# Design review: a minibinder against an Enterobacterales toxin

The target is a toxin from Enterobacterales, or possibly one domain of it.

Target sequence: MSVRFTHKAREHIRSIKLYSMRRWGVNVAEAYANSLRVTMTDILARQPSLGRDRSEDLYLGVFSFPVESHIIYYRKALEGIEVLAVLHHTQDPNSHL

Starting binder sequence: GAEALLARAERLLSEYEAGEGDEDNLALAIATLQQAIVAYRRTITREAARRIRSLLRRMARESRGNEYLRRLLAYARRAFEEVEREQ

Computed backbone of the complex, before any changes:
């Protein structure tokens, strides 16, 4: 099982971590980052079809799954997933994917 | 940790039951419960298990008529059953 990240997804995750550190401190930011990681590695990578299929309103093969205040956008990979973006739930995915 | 995720799932569901939010809010509650179940793994307590069973029952009532939510909930239920078997 594997979790791969696009360049955008890595940047989104870094930004979330930095923002969370500034806003709520290191402990909250680490807990938040771990919640994202566990979801990606222990849930989605093991069951890639679990998320909402977003093929009709975004792109063919894109799925979404909510975590905390964010939504993970991903596609299935051979043995896991590729994370395309991690966006705040108030953001329009069509503007950012 | 696991307890914080479980408490969050409980809060999210209670808010939804009180009429706050929409389908996406219930989806988040169910997803948060699945995260809690994964985080507990083999350390699940009898108390946590009781709370999870209560959440699953309440979420099933709230997910009636919604295929996506019922699918999410089914995955959460299976994950919980696997954790219980490994106890």
């Amino acid at each position: 099982m594997s979790v791969r990240f696009t360049h955008k997804a890595r940047e989104h995750i870094r930004s979330i971590k930095l923002y969370s550190m500034r806003r709520w401190g290191v402990n909250v930011a680490e807990a938040y980052a771990n919640s994202l990681r566990v979801t990606m590695t222990d849930i989605l990578a093991r069951q890639p079809s679990l998320g909402r299929d977003r093929s009709e309103d975004l792109y063919l093969g894109v799925f979404s799954f909510p975590v905390e205040s964010h939504i993970i956008y991903y596609r299935k990979a051979l043995e896991g997933i590729e994370v395309l973006a991690v966006l705040h739930h108030t953001q329009d995915p069509n503007s950012h994917l | 940790g696991a307890e914080a995720l479980l408490a969050r799932a409980e809060r999210l569901l209670s808010e939804y039951e009180a009429g706050e939010g929409d389908e996406d809010n219930l989806a988040l509650a169910i997803a948060t419960l699945q995260q809690a179940i994964v985080a507990y793994r083999r350390t699940i307590t009898r108390e946590a298990a009781r709370r999870i069973r209560s959440l699953l029952r309440r979420m099933a009532r709230e997910s009636r008529g919604n295929e996506y939510l019922r699918r999410l909930l089914a995955y959460a239920r299976r994950a919980f059953e696997e954790v219980e078997r490994e106890q």

All structures and binding effects described here are computed predictions, not measurements.

## Binder helices 1, 2 and 4 against the target

The mutant combining R8N and Q34W is predicted to be far worse than the starting design. At the start, binder R8 on helix 1 forms a salt bridge with target E68, and Q34 on helix 2 rests against target I43. The mutant cannot be placed reliably on the target. Lost charge or tryptophan's bulk could be responsible, and neither change is kept.

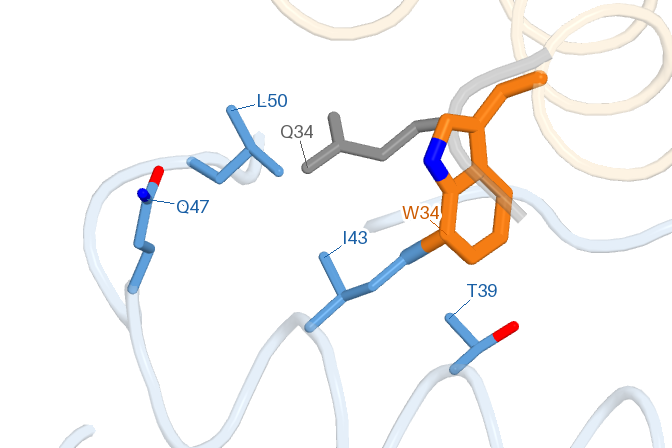
Q34W near target T39, I43, Q47 and L50, with the old side chain in gray, the new one in orange and target residues in blue. The close-ups each come from a single predicted structure, whose polar contacts are dashed; a bond that most other predictions lack is treated as absent in the text.

Against the target, A27L with R71K makes for a worse predicted binder than the start. Binder L27 packs against target P66, which alanine only grazes. However, R71 hydrogen-bonds to the backbone of target S49, L50 and G51, whereas K71 reaches only S49, perhaps because lysine lacks arginine's broad spread of donors. Binder Y68 gains backbone hydrogen bonds, while L28 loses target V67 and E68.

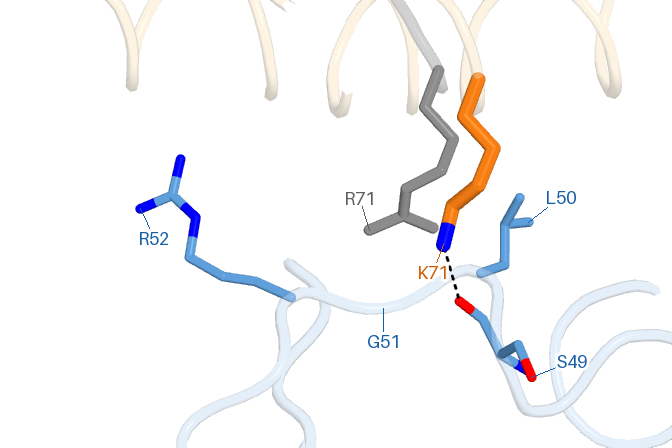
R71K beside target S49, L50, G51 and R52.

## Binder helix 2 and the target helix

All told, the Q35Y and A48E mutant is predicted to bind far more strongly, and it becomes the best design so far. Binder position 35 trades a hydrogen bond to target S35 for ring packing against target S35 and V38. Position 48, on binder helix 3, makes no lasting target contact in either form. Better coverage of the target helix is the likelier explanation, though this pair does not isolate it.

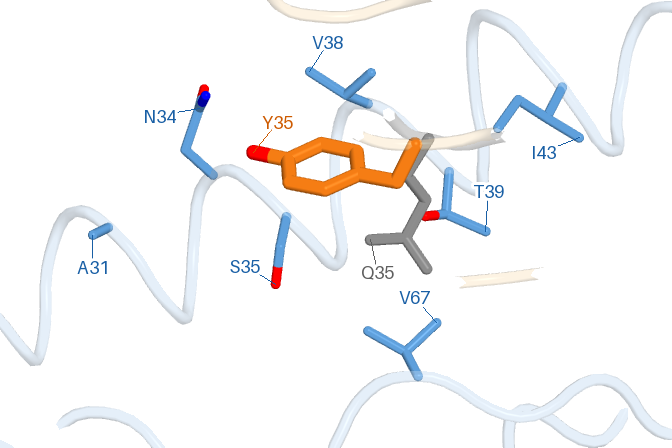
Q35Y among target residues including S35, V38, T39 and I43.

With Y35Q and R78H, predicted affinity falls far below that of the best design so far. The restored glutamine only brushes target S35, T39, I43 and V67, and the ring packing is gone. On binder helix 4, H78 loses arginine's faint contact with target Q47. Either loss may contribute.

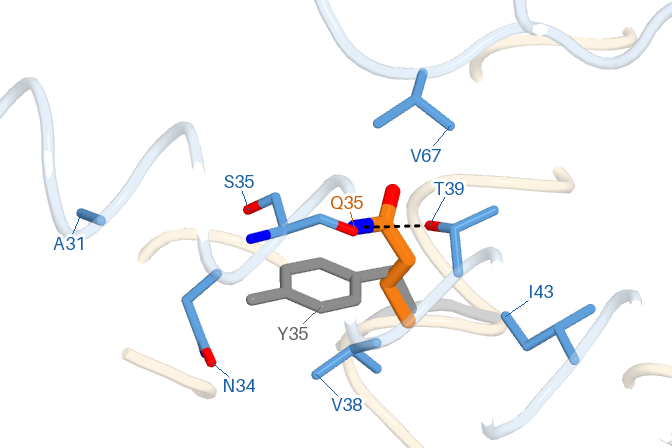
Y35Q facing target S35, V38, T39, I43 and V67.

Evaluated together, Q34E and R71S give a binder expected to bind far more weakly than the best design so far. No dependable pose emerges. Glutamate would put a charge where binder Q34 meets the hydrophobic target I43, and serine is probably too short to reach the target backbone that R71 holds.

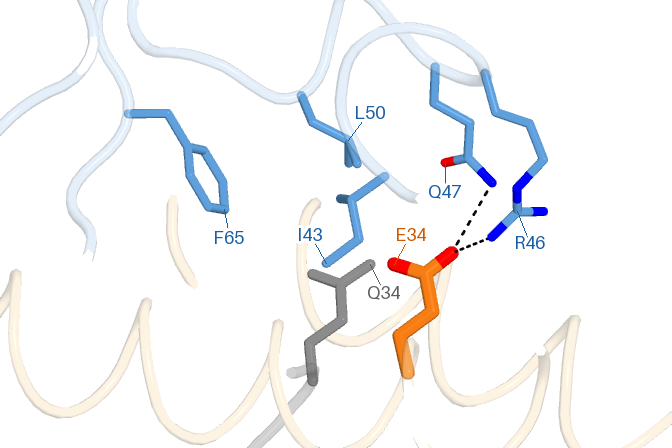
Q34E near target I43, R46, Q47, L50 and F65.

## The target strand, its neighboring loops and binder helix 4

D24Y plus A31L, set against the best design so far, is predicted to be far worse. Binder D24 forms a salt bridge with target R52, and binder A31 sits against F65 on the target strand. The mutant's placement is uncertain, so the loss of the charge pair and crowding by leucine are only possible causes.

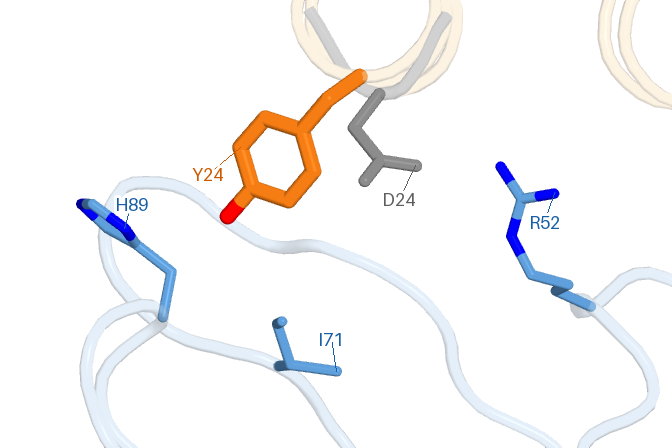
D24Y, overlaid on the earlier design's pose, with target R52, I71 and H89.

Against this target, L73A makes for a better predicted binder and is carried forward. Neither leucine nor alanine at this helix 4 position holds a steady contact with the target, and binder E23 loses its salt bridge to target R52. The contacts do not explain the gain.

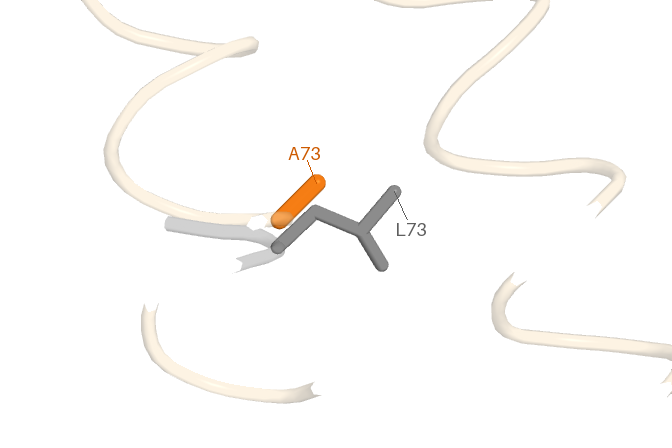
L73A on the binder, with no target residue near enough to draw.

Overall, the L28F and Y75F mutant is modelled as binding far more weakly than the best design so far. Binder L28 lies along target P66, V67 and E68, while Y75 covers target Q47 and L50. The mutant has no reliable pose. A rigid ring may fit poorly at position 28, but its effect cannot be separated here from the loss of the Y75 hydroxyl.

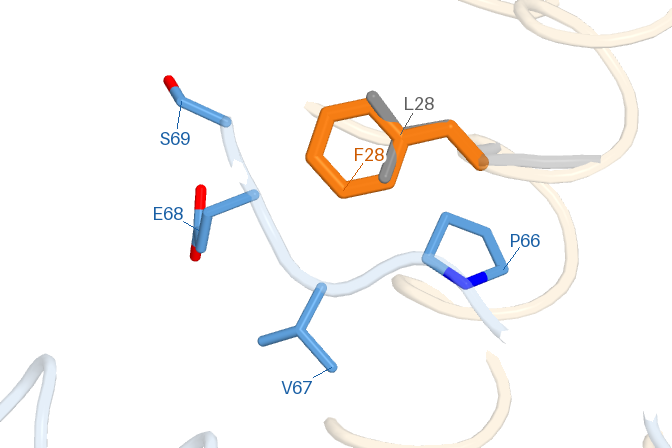
L28F, placed on the earlier design's pose, beside target P66, V67, E68 and S69.

With A76V, predicted affinity stays about level with the best design so far, and the change is not kept. Neither side chain steadily engages the target. Elsewhere, binder A31 gains packing against target P66 and Y68 gains a hydrogen bond to the target L50 backbone, while binder D24, R71 and L72 lose contacts. These shifts may offset one another.

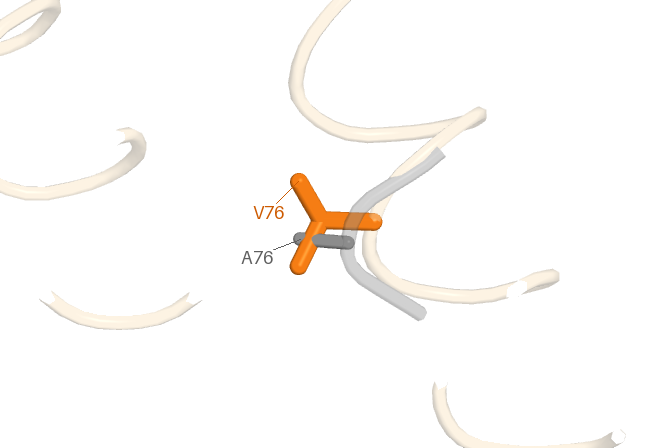
A76V on the binder, with no target residue in drawing range.

Evaluated alone, A31W is predicted to bind far more weakly than the best design so far. Tryptophan keeps alanine's contact with target F65, adds S35, V67 and E68, and hydrogen-bonds to T39. Yet binder L28 loses target P66, binder V38 loses target I43, and R71 loses its bond to target L50. The large ring probably pries the surrounding interface apart, so more contacts at one position need not mean a better fit.

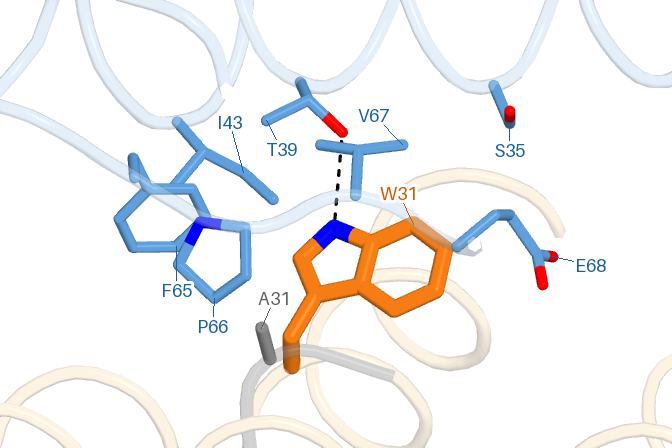
A31W among target S35, T39, F65, V67 and E68.

## The target loop around L50 and the helix around S35

V38N with R71T, compared with the best design so far, comes out far worse in prediction. Before the changes, binder V38 packs against target I43 and R71 bonds to the backbone of target S49 and L50. Afterwards there is no trustworthy pose. Asparagine plausibly suits the hydrophobic contact poorly, and threonine lacks arginine's reach.

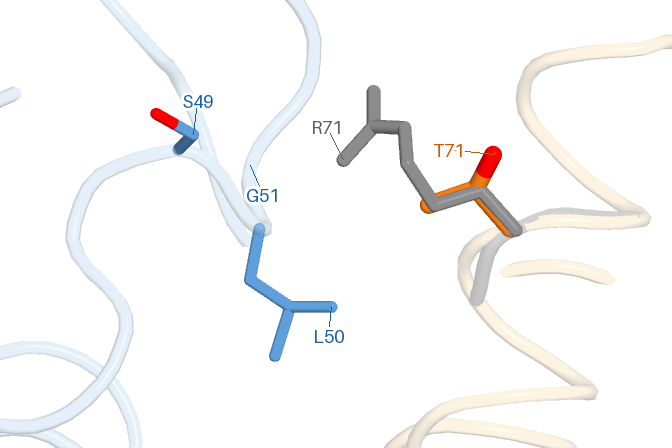
R71T, superimposed on the earlier design's pose, near target S49, L50 and G51.

R71A makes for a worse predicted binder against the target than the best design so far. Alanine gives up the hydrogen bonds to the backbone of target S49 and L50 and forms no lasting contact in return. This single change supports a role for arginine itself, consistent with the paired mutants carrying lysine, serine or threonine here.

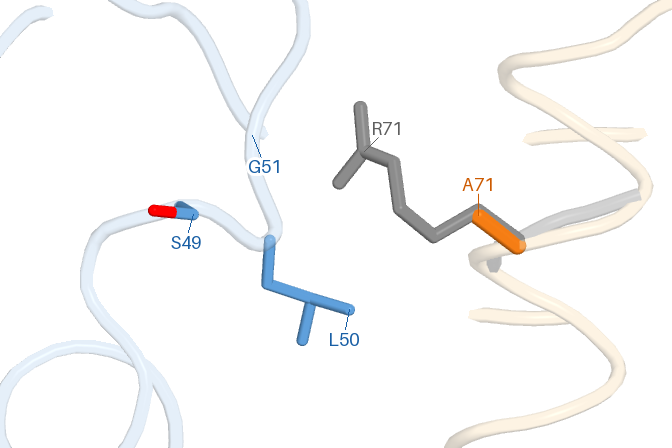
R71A opposite target S49, L50 and G51.

On balance, the Y35Q mutant is expected to bind more weakly than the best design so far. Glutamine recovers its hydrogen bond to target S35 but loses tyrosine's packing against target S35 and V38. Binder Q34 also loses target I43, while E23 regains target R52. With position 35 isolated, packing appears to be worth more here than the polar bond.

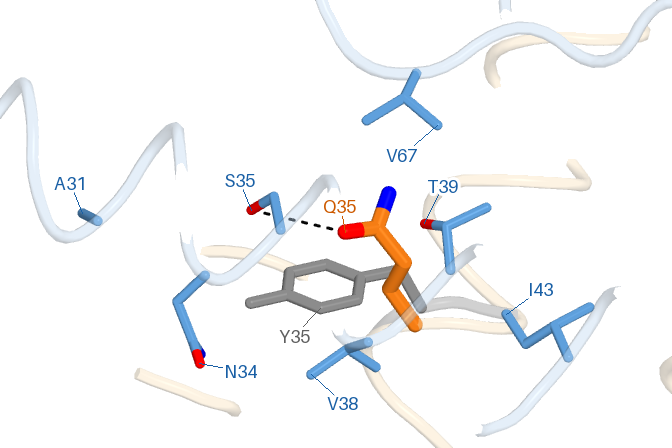
Y35Q alongside target N34, S35, V38 and T39.

For R8K with Y68M, computed affinity drops far below that of the best design so far. Binder R8 pairs with target E68, and binder Y68 lies against target G51 and R52, but the mutant's contacts cannot be assigned with confidence. Lysine keeps the charge and methionine is hydrophobic, which suggests that shape or hydrogen bonding matters at one or both sites.

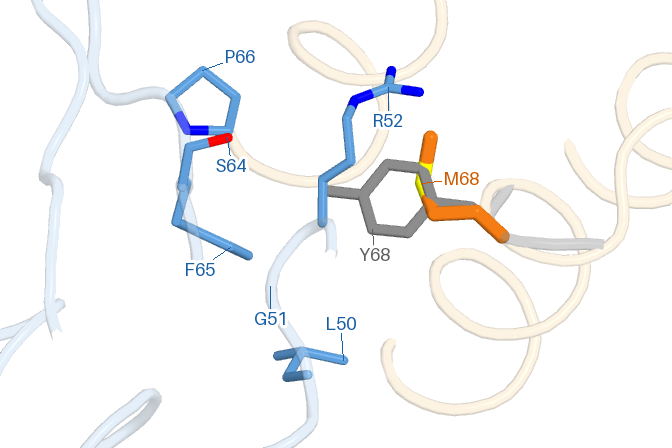
Y68M, laid over the earlier design's pose, with target L50, G51, R52 and F65.

Assessed as a pair, Y35Q and Y68D are predicted to bind far more weakly than the best design so far. No reliable complex forms in the model. Since Y35Q alone costs less, aspartate probably adds to the damage by replacing the ring that covers target G51 and R52 with a short, charged group.

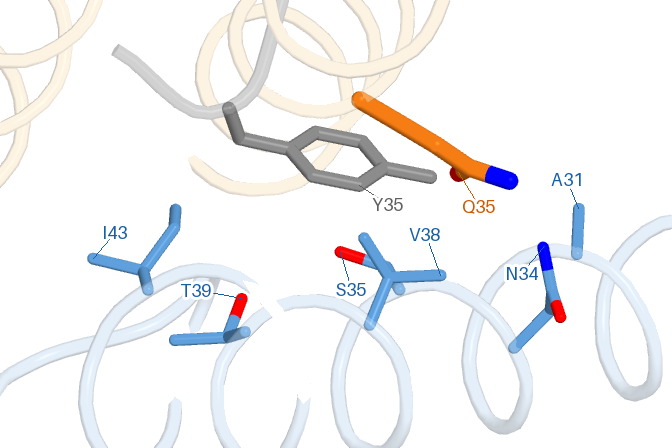
Y35Q near target S35, V38, T39 and I43.

## Along binder helix 2, from target R52 to target S35

A27E plus Y35A, relative to the best design so far, is predicted to be far worse. The binder shifts on the target. Its position 27 moves from grazing target P66 to grazing S69, and A35 only skims target S35, T39 and I43. Removing the tyrosine's packing may be what lets the helix slip.

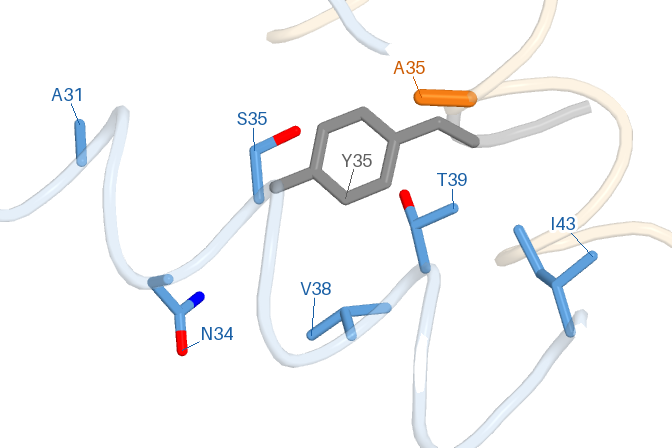
Y35A opposite target S35, V38, T39 and I43.

Against the target, A27E with Q34L makes for a better predicted binder, and both changes are carried forward. Where alanine barely reaches target P66, E27 now packs against it and forms a salt bridge with target R52. L34 keeps the contact with target I43 using a fully nonpolar side chain, and binder A31 gains target P66. Either change could drive the gain. The contrast with the preceding mutant suggests that E27 finds R52 only when the rest of the helix is well seated.

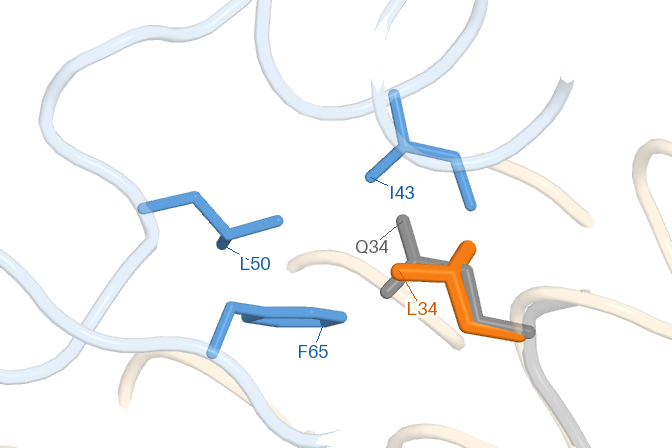
Q34L beside target I43, L50 and F65.

All told, the Y35L and Y75F mutant is predicted to bind about as well as the best design so far, and is not kept. Binder L35 still packs against target S35 and V38, and F75 against target Q47 and L50. Binder V38 and A39 also pick up target V38. Unless opposing effects cancel, nonpolar bulk seems to matter more than the hydroxyl at both positions.

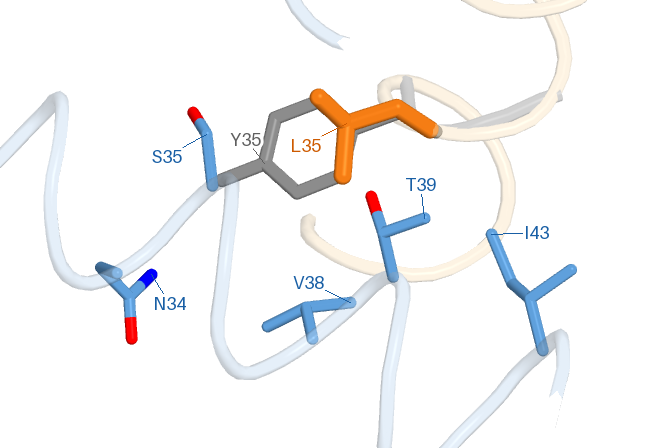
Y35L with target N34, S35, V38, T39 and I43.

With E27Q and L28F, predicted affinity is lower than in the best design so far. Q27 keeps target P66 but reduces the salt bridge with target R52 to a hydrogen bond. F28 also keeps P66 while exchanging target E68 for H89. Binder Y68 gains contacts with target L50 as L72 loses its own. Lost charge or the larger ring could be responsible; both mutants containing F28 fare worse, but neither isolates it.

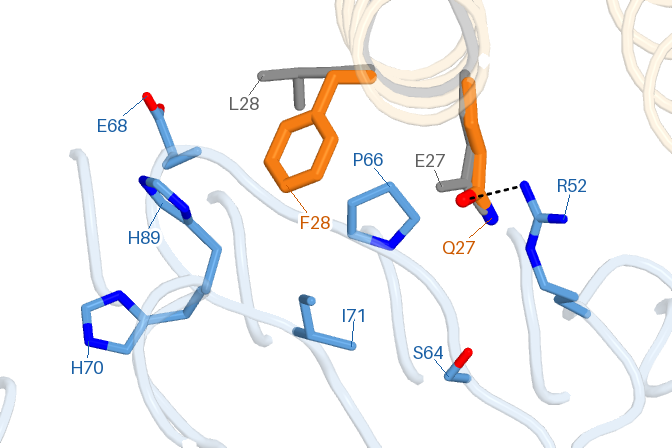
L28F and E27Q near target R52, P66, E68 and H89.

## The interface as a whole

The best design overall carries A27E, Q34L, Q35Y, A48E and L73A. It is predicted to bind far better than the start, and its interface is modelled with confidence.

Final sequence: GAEALLARAERLLSEYEAGEGDEDNLELAIATLLYAIVAYRRTITREEARRIRSLLRRMARESRGNEYLRRLAAYARRAFEEVEREQ

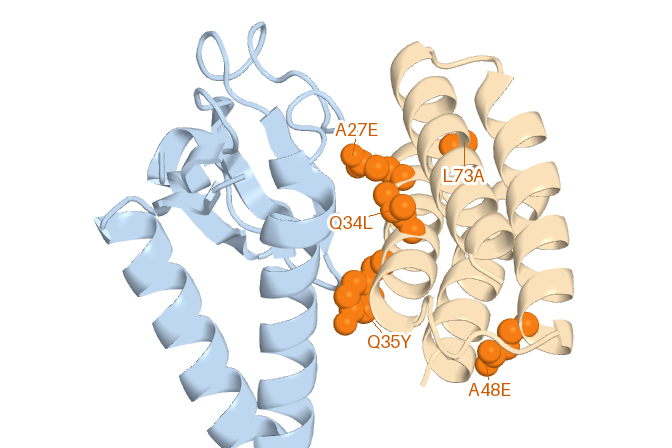
The final complex, with the target in pale blue, the binder in pale orange and side chains that differ from the start as orange spheres.

The predictions favor a nonpolar face on binder helix 2. Position 35 needs enough bulk to cover target S35 and V38, which tyrosine and apparently leucine supply. Binder L34 and V38 meet target I43, a small A31 fits against target F65 and P66, and L28 lies on target P66 and E68. On helix 4, Y68 covers target G51 and R52, L72 meets target L50 and F65, and an aromatic ring at 75 covers target Q47 and L50.

Around that packing, the favored designs carry complementary charges: binder R8 for target E68, and binder D24 and E27 for target R52. Arginine is also preferred at binder position 71, although its backbone hydrogen bonds are not among the final model's steady contacts. Alanine is preferred to leucine at 73, for reasons the contacts leave open.

The clearest things to avoid, each predicted to weaken binding on its own, are tryptophan at 31, glutamine at 35 and alanine at 71. Paired changes also argue, less directly, against phenylalanine at 28, tryptophan or glutamate at 34, asparagine at 38, and giving up binder R8, D24 or Y68.